The target is an SRPBCC family protein from Miniimonas; the sequence shown may be one domain of it.

Target sequence: MTTVRIRLRFPIACPPEVAWRALHSPRVAGSLYAPVVVLTPADPDAALPPAWRPGDSLEVTARILGVVPFGRSVIRVRRAHVTHDGVTHPVFVDAGSPVSGPLALLTSWDHRMWVEPGDSGRAVGGAASTGQAEGAIWNDRLTVGGWAAWLLGPGLWVAWQVRGWRLRRLARTWPDQPDLAAG

Starting minibinder, 68 residues: QFDYGDYFDPEFYGNYDDDFDADQDDSDPDVIVLDPPEELFSDDADDDEDFATALSKILAAFYEKFLA

Backbone model:
């Protein structure tokens, strides 16, 4: 049994509460993958919810560049908590499973994301200003298991670097989007 | 536990939460951990970098990490 973990941790120019809302947005998730991978509900009558809730489950079809079928997966939203430096944060978990295509060779799929206040988290007024104003730290972990994990891991690693790069750039636009703004 | 959970129904989640320690979780010797290229996500990384440059860095790191 092989288990591979791809992990990313980086600052984003987005308040943590806004980033947490963005995490729960299927629209935002789509923007991180498109146009390289396009995810659509497998059932043409199904609709994406306005926000993911733990317990939600949805089968999607993945297409490379929107045209080449790559397989189907079930997204299963769950909740966890992480402790880092004595502080506990809520965690968004996609504990789904690929059901067809190359990724279905994996026996486990666990994708965890959470946000933390930035190192300097902008203090209003007189606090230190050495960090990002209204910033957060994005944490992203994909853990996959099975025989194919060592085979598929390098490709997933590339995909996650691209996703993380896009995410860091898109995050600075999230505070201005009405469905993500705090309050 | 309250701060970021506006989208959650606490009653639905009470029996399904997992807890983990981020540092301990990464210490498992049975897990192969793959980290990003340092220059891509550092605190001072260029946020205006174009995709082609970023992809080149990613592919160079891929070669060094998996093929070299």
């Amino acid at each position: 049994m092989t288990t591979v973990r791809i992990r990313l941790r980086f600052p984003i120019a987005c308040p943590p509460e806004v980033a947490w809302r963005a995490l729960h947005s299927p629209r935002v998730a789509g923007s991180l993958y498109a146009p390289v991978v396009v995810l659509t509900p497998a059932d043409p009558d199904a609709a994406l919810p306005p926000a993911w809730r733990p317990g939600d489950s949805l089968e999607v079809t993945a297409r490379i560049l929107g045209v080449v079928p790559f397989g189907r997966s079930v997204i299963r939203v769950r909740r966890a908590h992480v402790t880092h430096d004595g502080v506990t944060h809520p965690v968004f978990v996609d504990a789904g499973s690929p059901v067809s295509g190359p990724l279905a060779l994996l026996t486990s799929w666990d994708h965890r994301m959470w946000v933390e206040p930035g190192d300097s988290g902008r203090a209003v007024g007189g606090a230190a200003s050495t960090g990002q104003a209204e910033g957060a730290i994005w944490n992203d972990r994909l853990t996959v298991g099975g025989w194919a994990a060592w085979l598929l891991g390098p490709g997933l690693w590339v995909a996650w670097q691209v996703r993380g790069w896009r995410l860091r750039r898109l995050a600075r636009t999230w505070p201005d989007q009405p469905d993500l703004a705090a309050g | 536990q309250f701060d970021y959970g506006d989208y959650f129904d606490p009653e639905f989640y009470g029996n399904y939460d997992d807890d983990f320690d981020a540092d301990q979780d990464d210490s498992d010797p049975d897990v192969i951990v793959l980290d990003p290229p340092e220059e891509l996500f550092s605190d001072d990384a260029d946020d205006d970098e174009d995709f082609a440059t970023a992809l080149s860095k990613i592919l160079a790191a891929f070669y060094e990490k998996f093929l070299a």

Every structure and every effect on binding described here was computed, the effects from how a structure prediction model judged the interface; nothing was measured.

The first variant carried A22H + D46Q + I58M. In the starting design, A22, at the head of the binder's first helix, made backbone hydrogen bonds with the target's T83 and R141. D46, in the loop before the second helix, used its backbone to hydrogen-bond R169. I58, within that second helix, lay against V158, Q161 and V162. Assessed with these edits, the binder was predicted to underperform the running best, so the starting design was kept. H22 had no steady contact, Q46 hardly reached R169, and M58 had left V158 for W165. Nearby, F20 lost its backbone pairing with H81 and T83. The lost hydrogen bonds probably mattered, but the three edits cannot be separated.

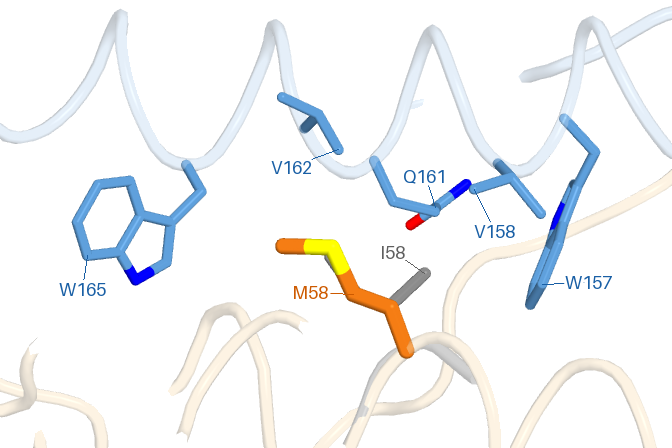
I58M beside the target's W157, V158, Q161, V162 and W165, with the old side chain in gray, the new one in orange and the target's residues in blue. In every panel, a dashed line is a polar contact in that particular model; some don't hold up in repeat predictions, and the text doesn't count them.

The next variant, D18N + D25E + D35E, altered three of the binder's acids. D18, in a loop, paired with H81 through its backbone and formed a salt bridge with R112. D25, in the first helix, had salt bridges with R5 and R141 and a backbone hydrogen bond to R5. D35, just after the second strand, had a salt bridge with R7 and a backbone hydrogen bond to W157. Judged against the running best, the variant's predicted hold on the target was neither firmer nor looser, and it was not carried forward. N18 only grazed A80, H81 and R112, but E25 and E35 kept all their bonds and also packed against R5 and R7. Glutamate keeps aspartate's negative charge, which may be why these arginines accepted either acid.

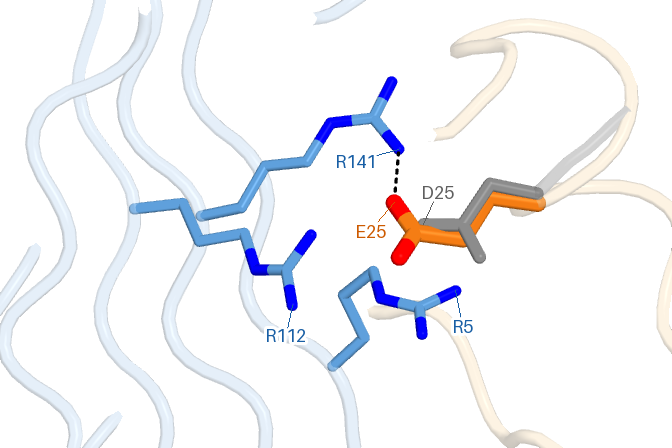
D25E beside the target's R5, R112 and R141.

D25Y + F41L returned to position 25, this time removing its charge. F41, in the loop between the second strand and second helix, had packed on L8, F10, Q161, G164 and W165, with a backbone hydrogen bond to R168. Adding D25Y + F41L was predicted to make binding tighter, and this variant became the running best. Y25 kept the backbone hydrogen bond to R5, formed hydrogen bonds to R5 and T143, and packed on R5, R112 and R141. L41 merely grazed R9, and D26 lost a salt bridge with R5. The gain plausibly came from tyrosine, whose ring can lie against arginines while its hydroxyl hydrogen-bonds, though F41L was never tried alone.

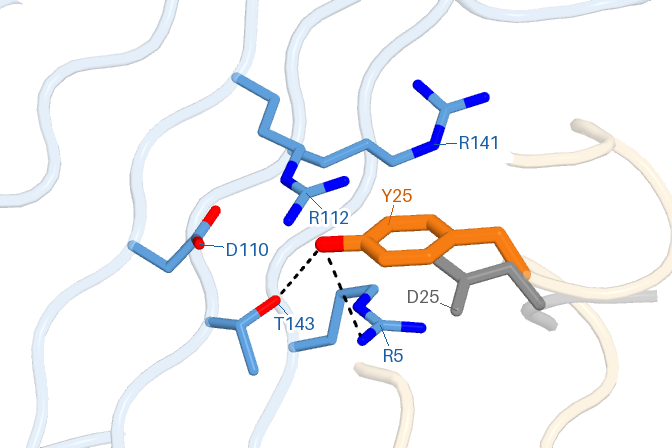
D25Y beside the target's R5, D110, R112, R141 and T143.

D6Y + L34I came next. D6, in the binder's N-terminal loop, hardly met P54. L34, in the second strand, packed on V4, I6 and W157 while its backbone paired with R5 and R7. Following these edits, the target was predicted to be bound worse than by the running best, which stayed as it was. Y6 found no steady contact. I34 kept the backbone pairing and its packing on V4 and W157, losing only I6. Isoleucine is as greasy as leucine and about the same size, so the contacts do not clearly explain the drop.

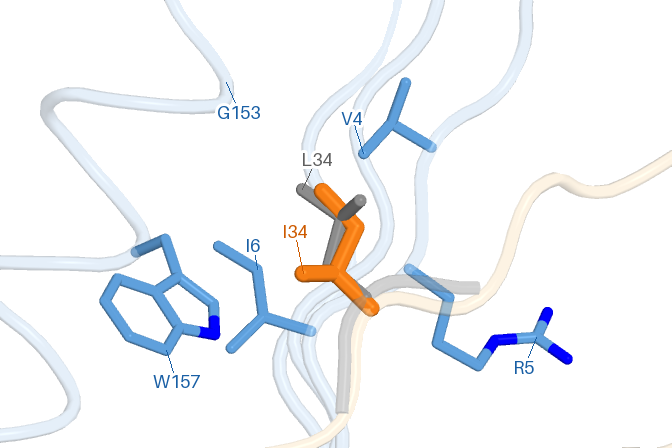
L34I beside the target's V4, R5, I6, G153 and W157.

P37V + S42G + D47P changed three positions in the loop leading to the second helix. P37 packed on W157, S42 had no steady contact, and D47 held R172 by a salt bridge and R169 by a backbone hydrogen bond. Assessed with these edits, the binder was predicted to outperform the running best, and it took that place. V37 packed on W157 and Q161 and gained a backbone hydrogen bond to Q161; G42 made one to R168. P47 gave up both of D47's bonds and packed on R168 instead. Far away, F2 settled on P16 and P117, and Y4 on W20. Proline's backbone has fewer ways to hydrogen-bond than valine's, which may have helped at position 37, but the edits came together and share the credit.

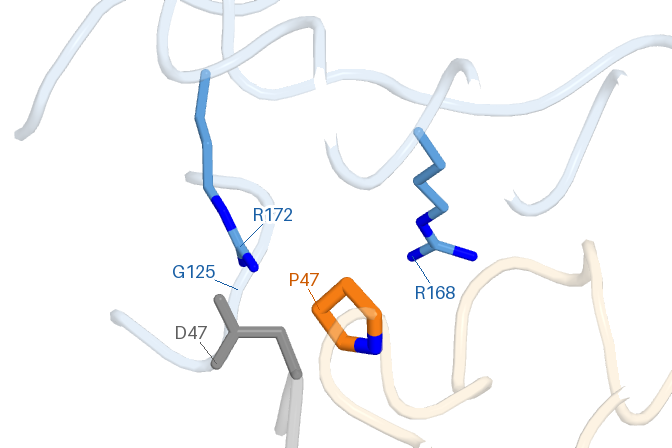
D47P beside the target's G125, R168 and R172, with the old binder laid onto the new pose.

L41Y + A54L enlarged two side chains. L41 now packed on F10 and G164, and A54, in the second helix, on W165. Judged against the running best, the variant's predicted hold on the target was looser, and it was set aside. The new residues themselves touched more: Y41 added L8 and a side-chain hydrogen bond to the backbone of Q161, and L54 added V162. Their neighbor L40, however, lost its packing on Q161 and W165. The added bulk may have crowded it out.

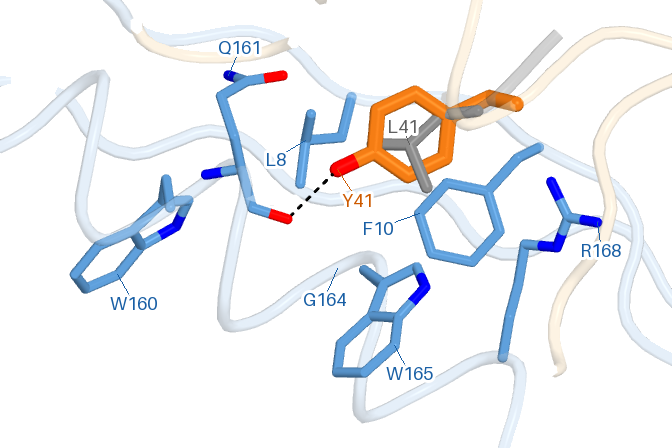
L41Y beside the target's L8, F10, W160, Q161, G164, W165 and R168.

Q1D + S56E put negative charge at the N-terminus and on the second helix, at two residues with no steady target contact. Adding these edits was predicted to make binding no different, so the running best stood. D1 and E56 touched nothing either. Around the N-terminus, F2 moved from P16 and P117 to A51, and Y4 from W20 to R21. Side chains this far from the target probably have little to act on.

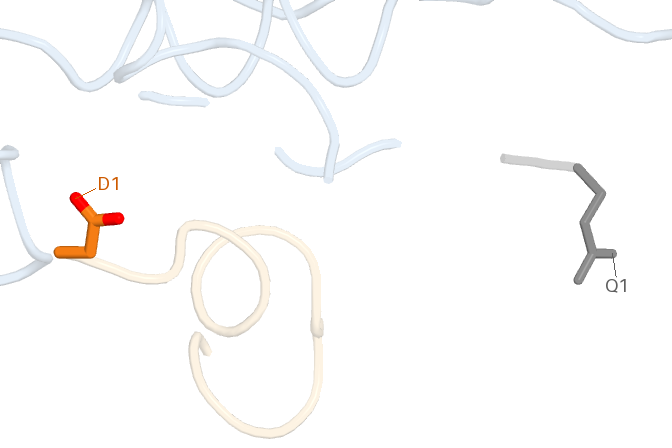
Q1D, with the old binder laid onto the new pose and no target residue close enough to be drawn.

D19T + E49D followed. D19, in the first strand, grazed H81; E49, just before the second helix, made backbone hydrogen bonds to W165 and R169. Following these edits, the target was predicted to be bound worse than by the running best, which was retained. T19 packed on H81, and D49 kept both backbone bonds, so the edited residues do not account for the drop. Elsewhere, E38 gained a salt bridge with R168, while D26 lost its salt bridge with R7 and L40 its packing on Q161. Those losses may have outweighed the gain.

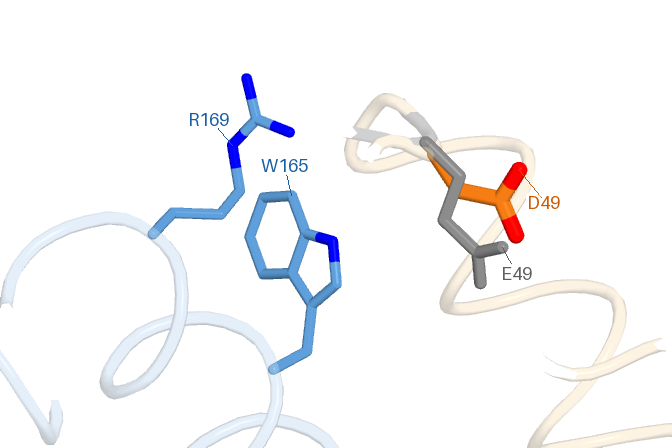
E49D beside the target's W165 and R169.

D26N + I58V tested two residues deep in the interface. D26, in the first helix, packed on R7 and made salt bridges with R7 and R141; I58 still lay on V158, Q161 and V162. Assessed with these edits, the binder was predicted to underperform the running best and was not adopted. N26 had no steady contact, V58 let go of V162, and Y25 lost its hydrogen bonds to R112 and T143. Asparagine has no charge with which to hold two arginines, a likely part of the loss, though the shorter V58 may also have contributed.

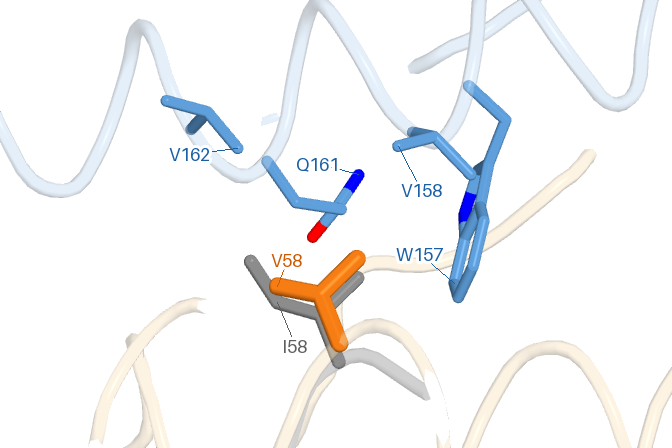
I58V beside the target's W157, V158, Q161 and V162.

D21Q + F66L paired a first-strand residue that only skimmed V82 and T83 with an aromatic one near the C-terminus, packed on P154 and W157. Judged against the running best, the variant's predicted hold on the target was looser, and the running best remained. Q21 packed on T83, but L66 lost all steady contact, and F2 came away from P16 and P117. Leucine is smaller than phenylalanine and has no ring, so it may have been unable to cover the proline and tryptophan.

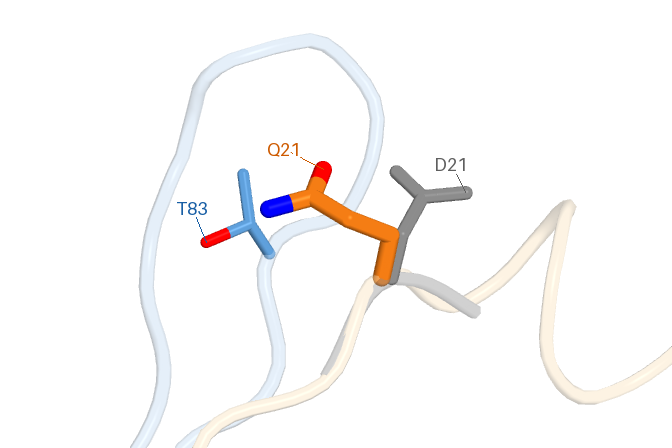
D21Q beside the target's T83.

F20V + D43I cut back the main side chain of the first strand. F20 packed on H81, V82, V91, R112 and W114, and its backbone paired with H81 and T83; D43, in the loop before the second helix, only brushed P11 and R168. Adding these edits was predicted to make binding weaker, and the variant was dropped. V20 merely skimmed V82 and T83, with the backbone pairing gone, and I43 touched nothing steadily. Valine is probably too small to fill the space that phenylalanine occupied.

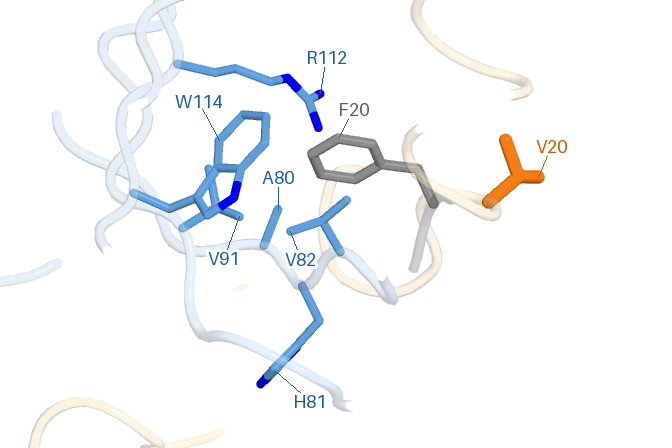
F20V beside the target's A80, H81, V82, V91, R112 and W114.

Y4I + F20A + K65R took position 20 down further. Y4 packed on W20 and P90, and K65, near the end of the second helix, on W157. Following these edits, the target was predicted to be bound worse than by the running best, which was left unchanged. A20 kept only a contact with T83, I4 had none, and R65 still packed on W157. F2 and F12 also lost contacts. The simplest inference is again a greasy site left unfilled, though Y4I may have added to the loss.

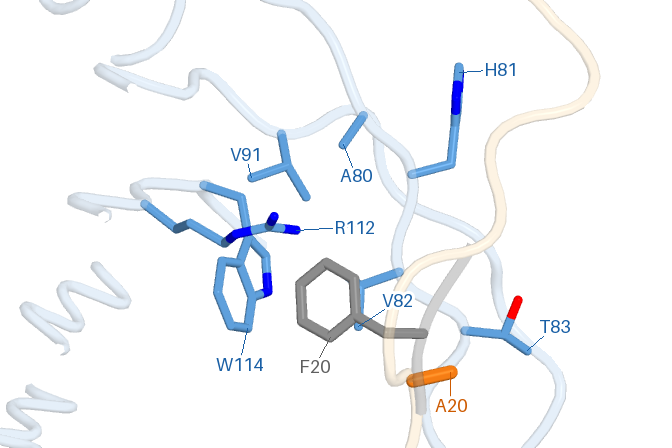
F20A beside the target's A80, H81, V82, T83, V91, R112 and W114.

F12L + A22K + D26Y spanned the N-terminal loop and first helix. F12 packed on R53 and P54, A22 paired with T83 through its backbone and packed on H84, and D26 held R7 and R141. Assessed with these edits, the binder was predicted to underperform the running best, so it went no further. The whole pose shifted. L12 packed on P54 and G55, but K22 and Y26 had no steady contact, and D18 lost its backbone pairing with H81. Tyrosine has no negative charge to offer R7 and R141, which may explain part of the result.

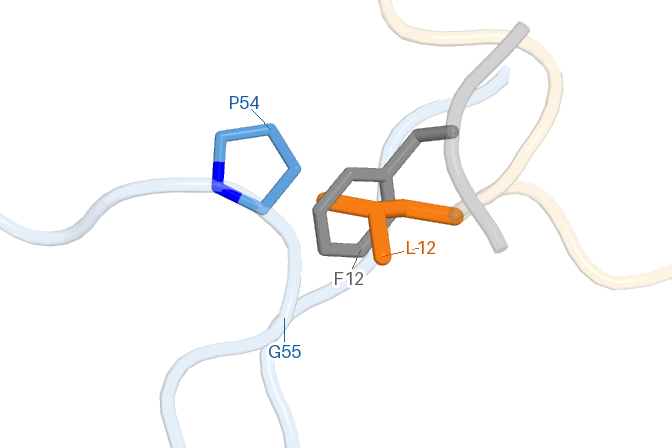
F12L beside the target's P54 and G55, with the old binder laid onto the new pose.

D28E + E49D + K65L began with D28, in the loop after the first helix, which scarcely met R5. E49 still made its backbone hydrogen bonds to W165 and R169, and K65 its contact with W157. Judged against the running best, the variant's predicted hold on the target was neither firmer nor looser, and the running best stayed. E28 formed a salt bridge with R5, D49 kept both bonds, and L65 still packed on W157. Meanwhile L40 lost Q161 and W165. Glutamate's extra length probably let it reach R5, but that gain seems to have been offset.

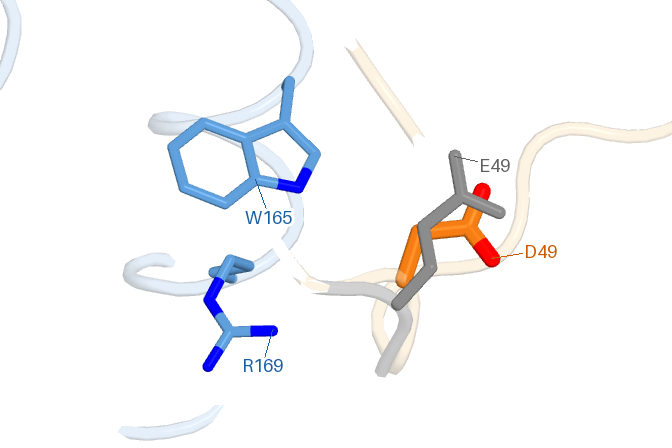
E49D beside the target's W165 and R169.

Y25F + D26S altered two neighbors in the first helix. Y25 packed on R5, R112 and R141, with hydrogen bonds to R112 and T143 and a backbone one to R5; D26 packed on R7 and bridged R7 and R141. Adding these edits was predicted to make binding weaker, and they were not kept. F25 packed only on R5, its hydrogen bonds gone, and S26 had no steady contact. Phenylalanine lacks tyrosine's hydroxyl and serine lacks aspartate's charge; either loss could be responsible.

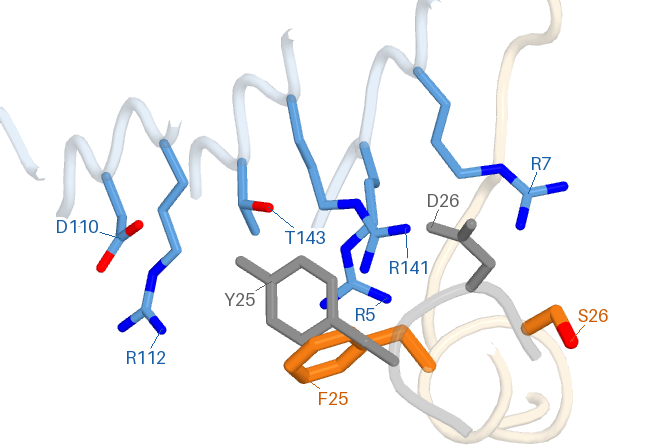
Y25F and D26S beside the target's R5, R7, D110, R112, R141 and T143.

Y4F + F51L changed Y4, on W20 and P90, and F51, at the start of the second helix, on V162 and W165. Following these edits, the target was predicted to be bound as well as by the running best, which was kept. F4 had no steady contact, L51 held only W165, and F2 left P16 and P117. The prediction seems to lean little on these N-terminal contacts.

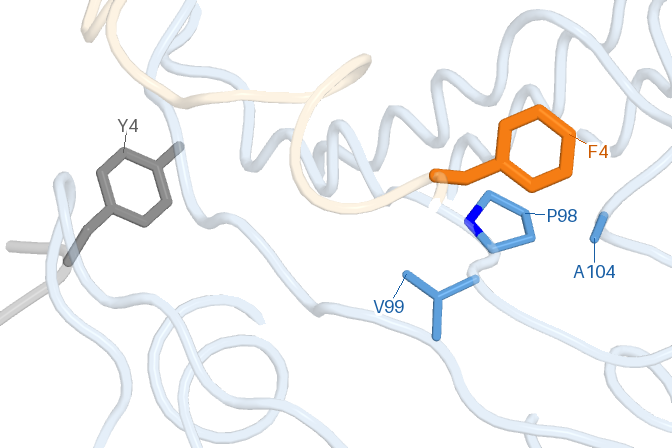
Y4F beside the target's P98, V99 and A104, with the old binder laid onto the new pose.

D3A + F8P + F12L thinned out the N-terminal loop, where D3 grazed E17, F8 packed on P90, and F12 on R53 and P54. Assessed with these edits, the binder was predicted to perform like the running best, and it did not replace it. All three new residues lacked steady contact, and F2 and Y4 lost theirs too. Such losses at no predicted cost suggest that this loop contributes little.

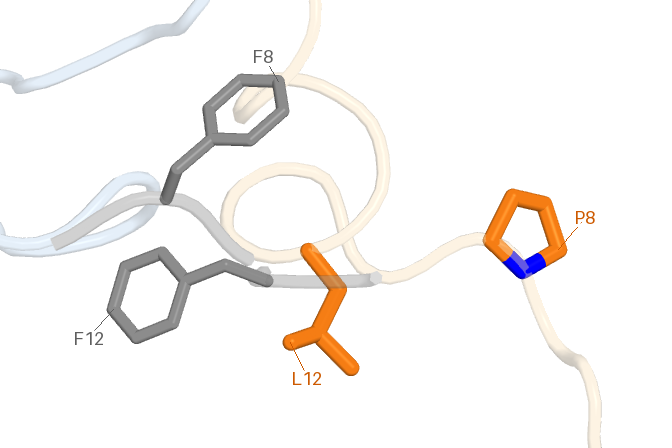
F12L and F8P, with the old binder laid onto the new pose and no target residue close enough to be drawn.

The overall best was therefore the variant that joined P37V + S42G + D47P to D25Y + F41L, predicted to bind far better than the starting design: QFDYGDYFDPEFYGNYDDDFDADQYDSDPDVIVLDPVEELLGDDADPDEDFATALSKILAAFYEKFLA

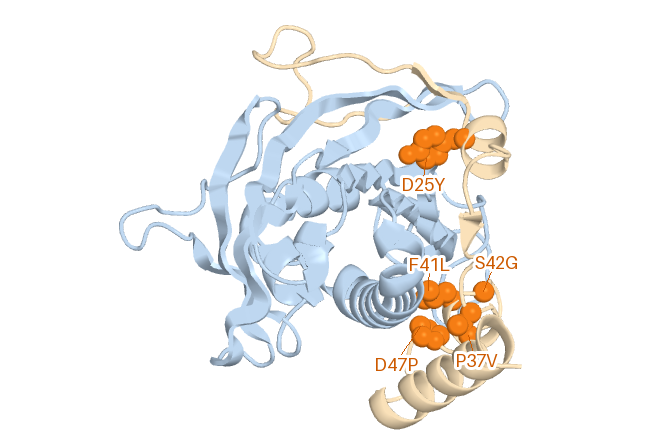
The whole complex, with the target in pale blue, the binder in pale orange and the side chains that differ from the start as orange spheres.

The predictions favor a binder that meets two surfaces of this target: strands rich in arginine, and a helix presenting W157, V158, Q161, V162 and W165. On the strands, position 26 calls for an acid facing R7 and R141; asparagine, tyrosine and serine all came with weaker predicted binding, though always beside other edits. Position 25 favors tyrosine, which combines a ring with a hydroxyl, and position 35 accepts either acid. Position 20 wants a large aromatic, since valine and alanine both left its site poorly filled. Position 22 seems best kept small: histidine and lysine each coincided with lost backbone pairing. The second strand should keep its backbone pairing with T3, R5 and R7, with leucine at 34.

Against the target's helix, position 58 favors isoleucine over methionine or valine, and position 66 phenylalanine over leucine, again with other edits present. Position 65 is more forgiving, as lysine, arginine and leucine all packed on W157. In the loop before the second helix, V37, G42 and P47 worked as a set, and their separate shares are unknown. Extra bulk at 41 and 54 together is best avoided, even where it adds contacts. The N-terminal loop tolerated several losses, so it looks like a poor place to seek affinity. Above all, the predictions warn against removing the charge at 26 or shrinking the aromatic at 20.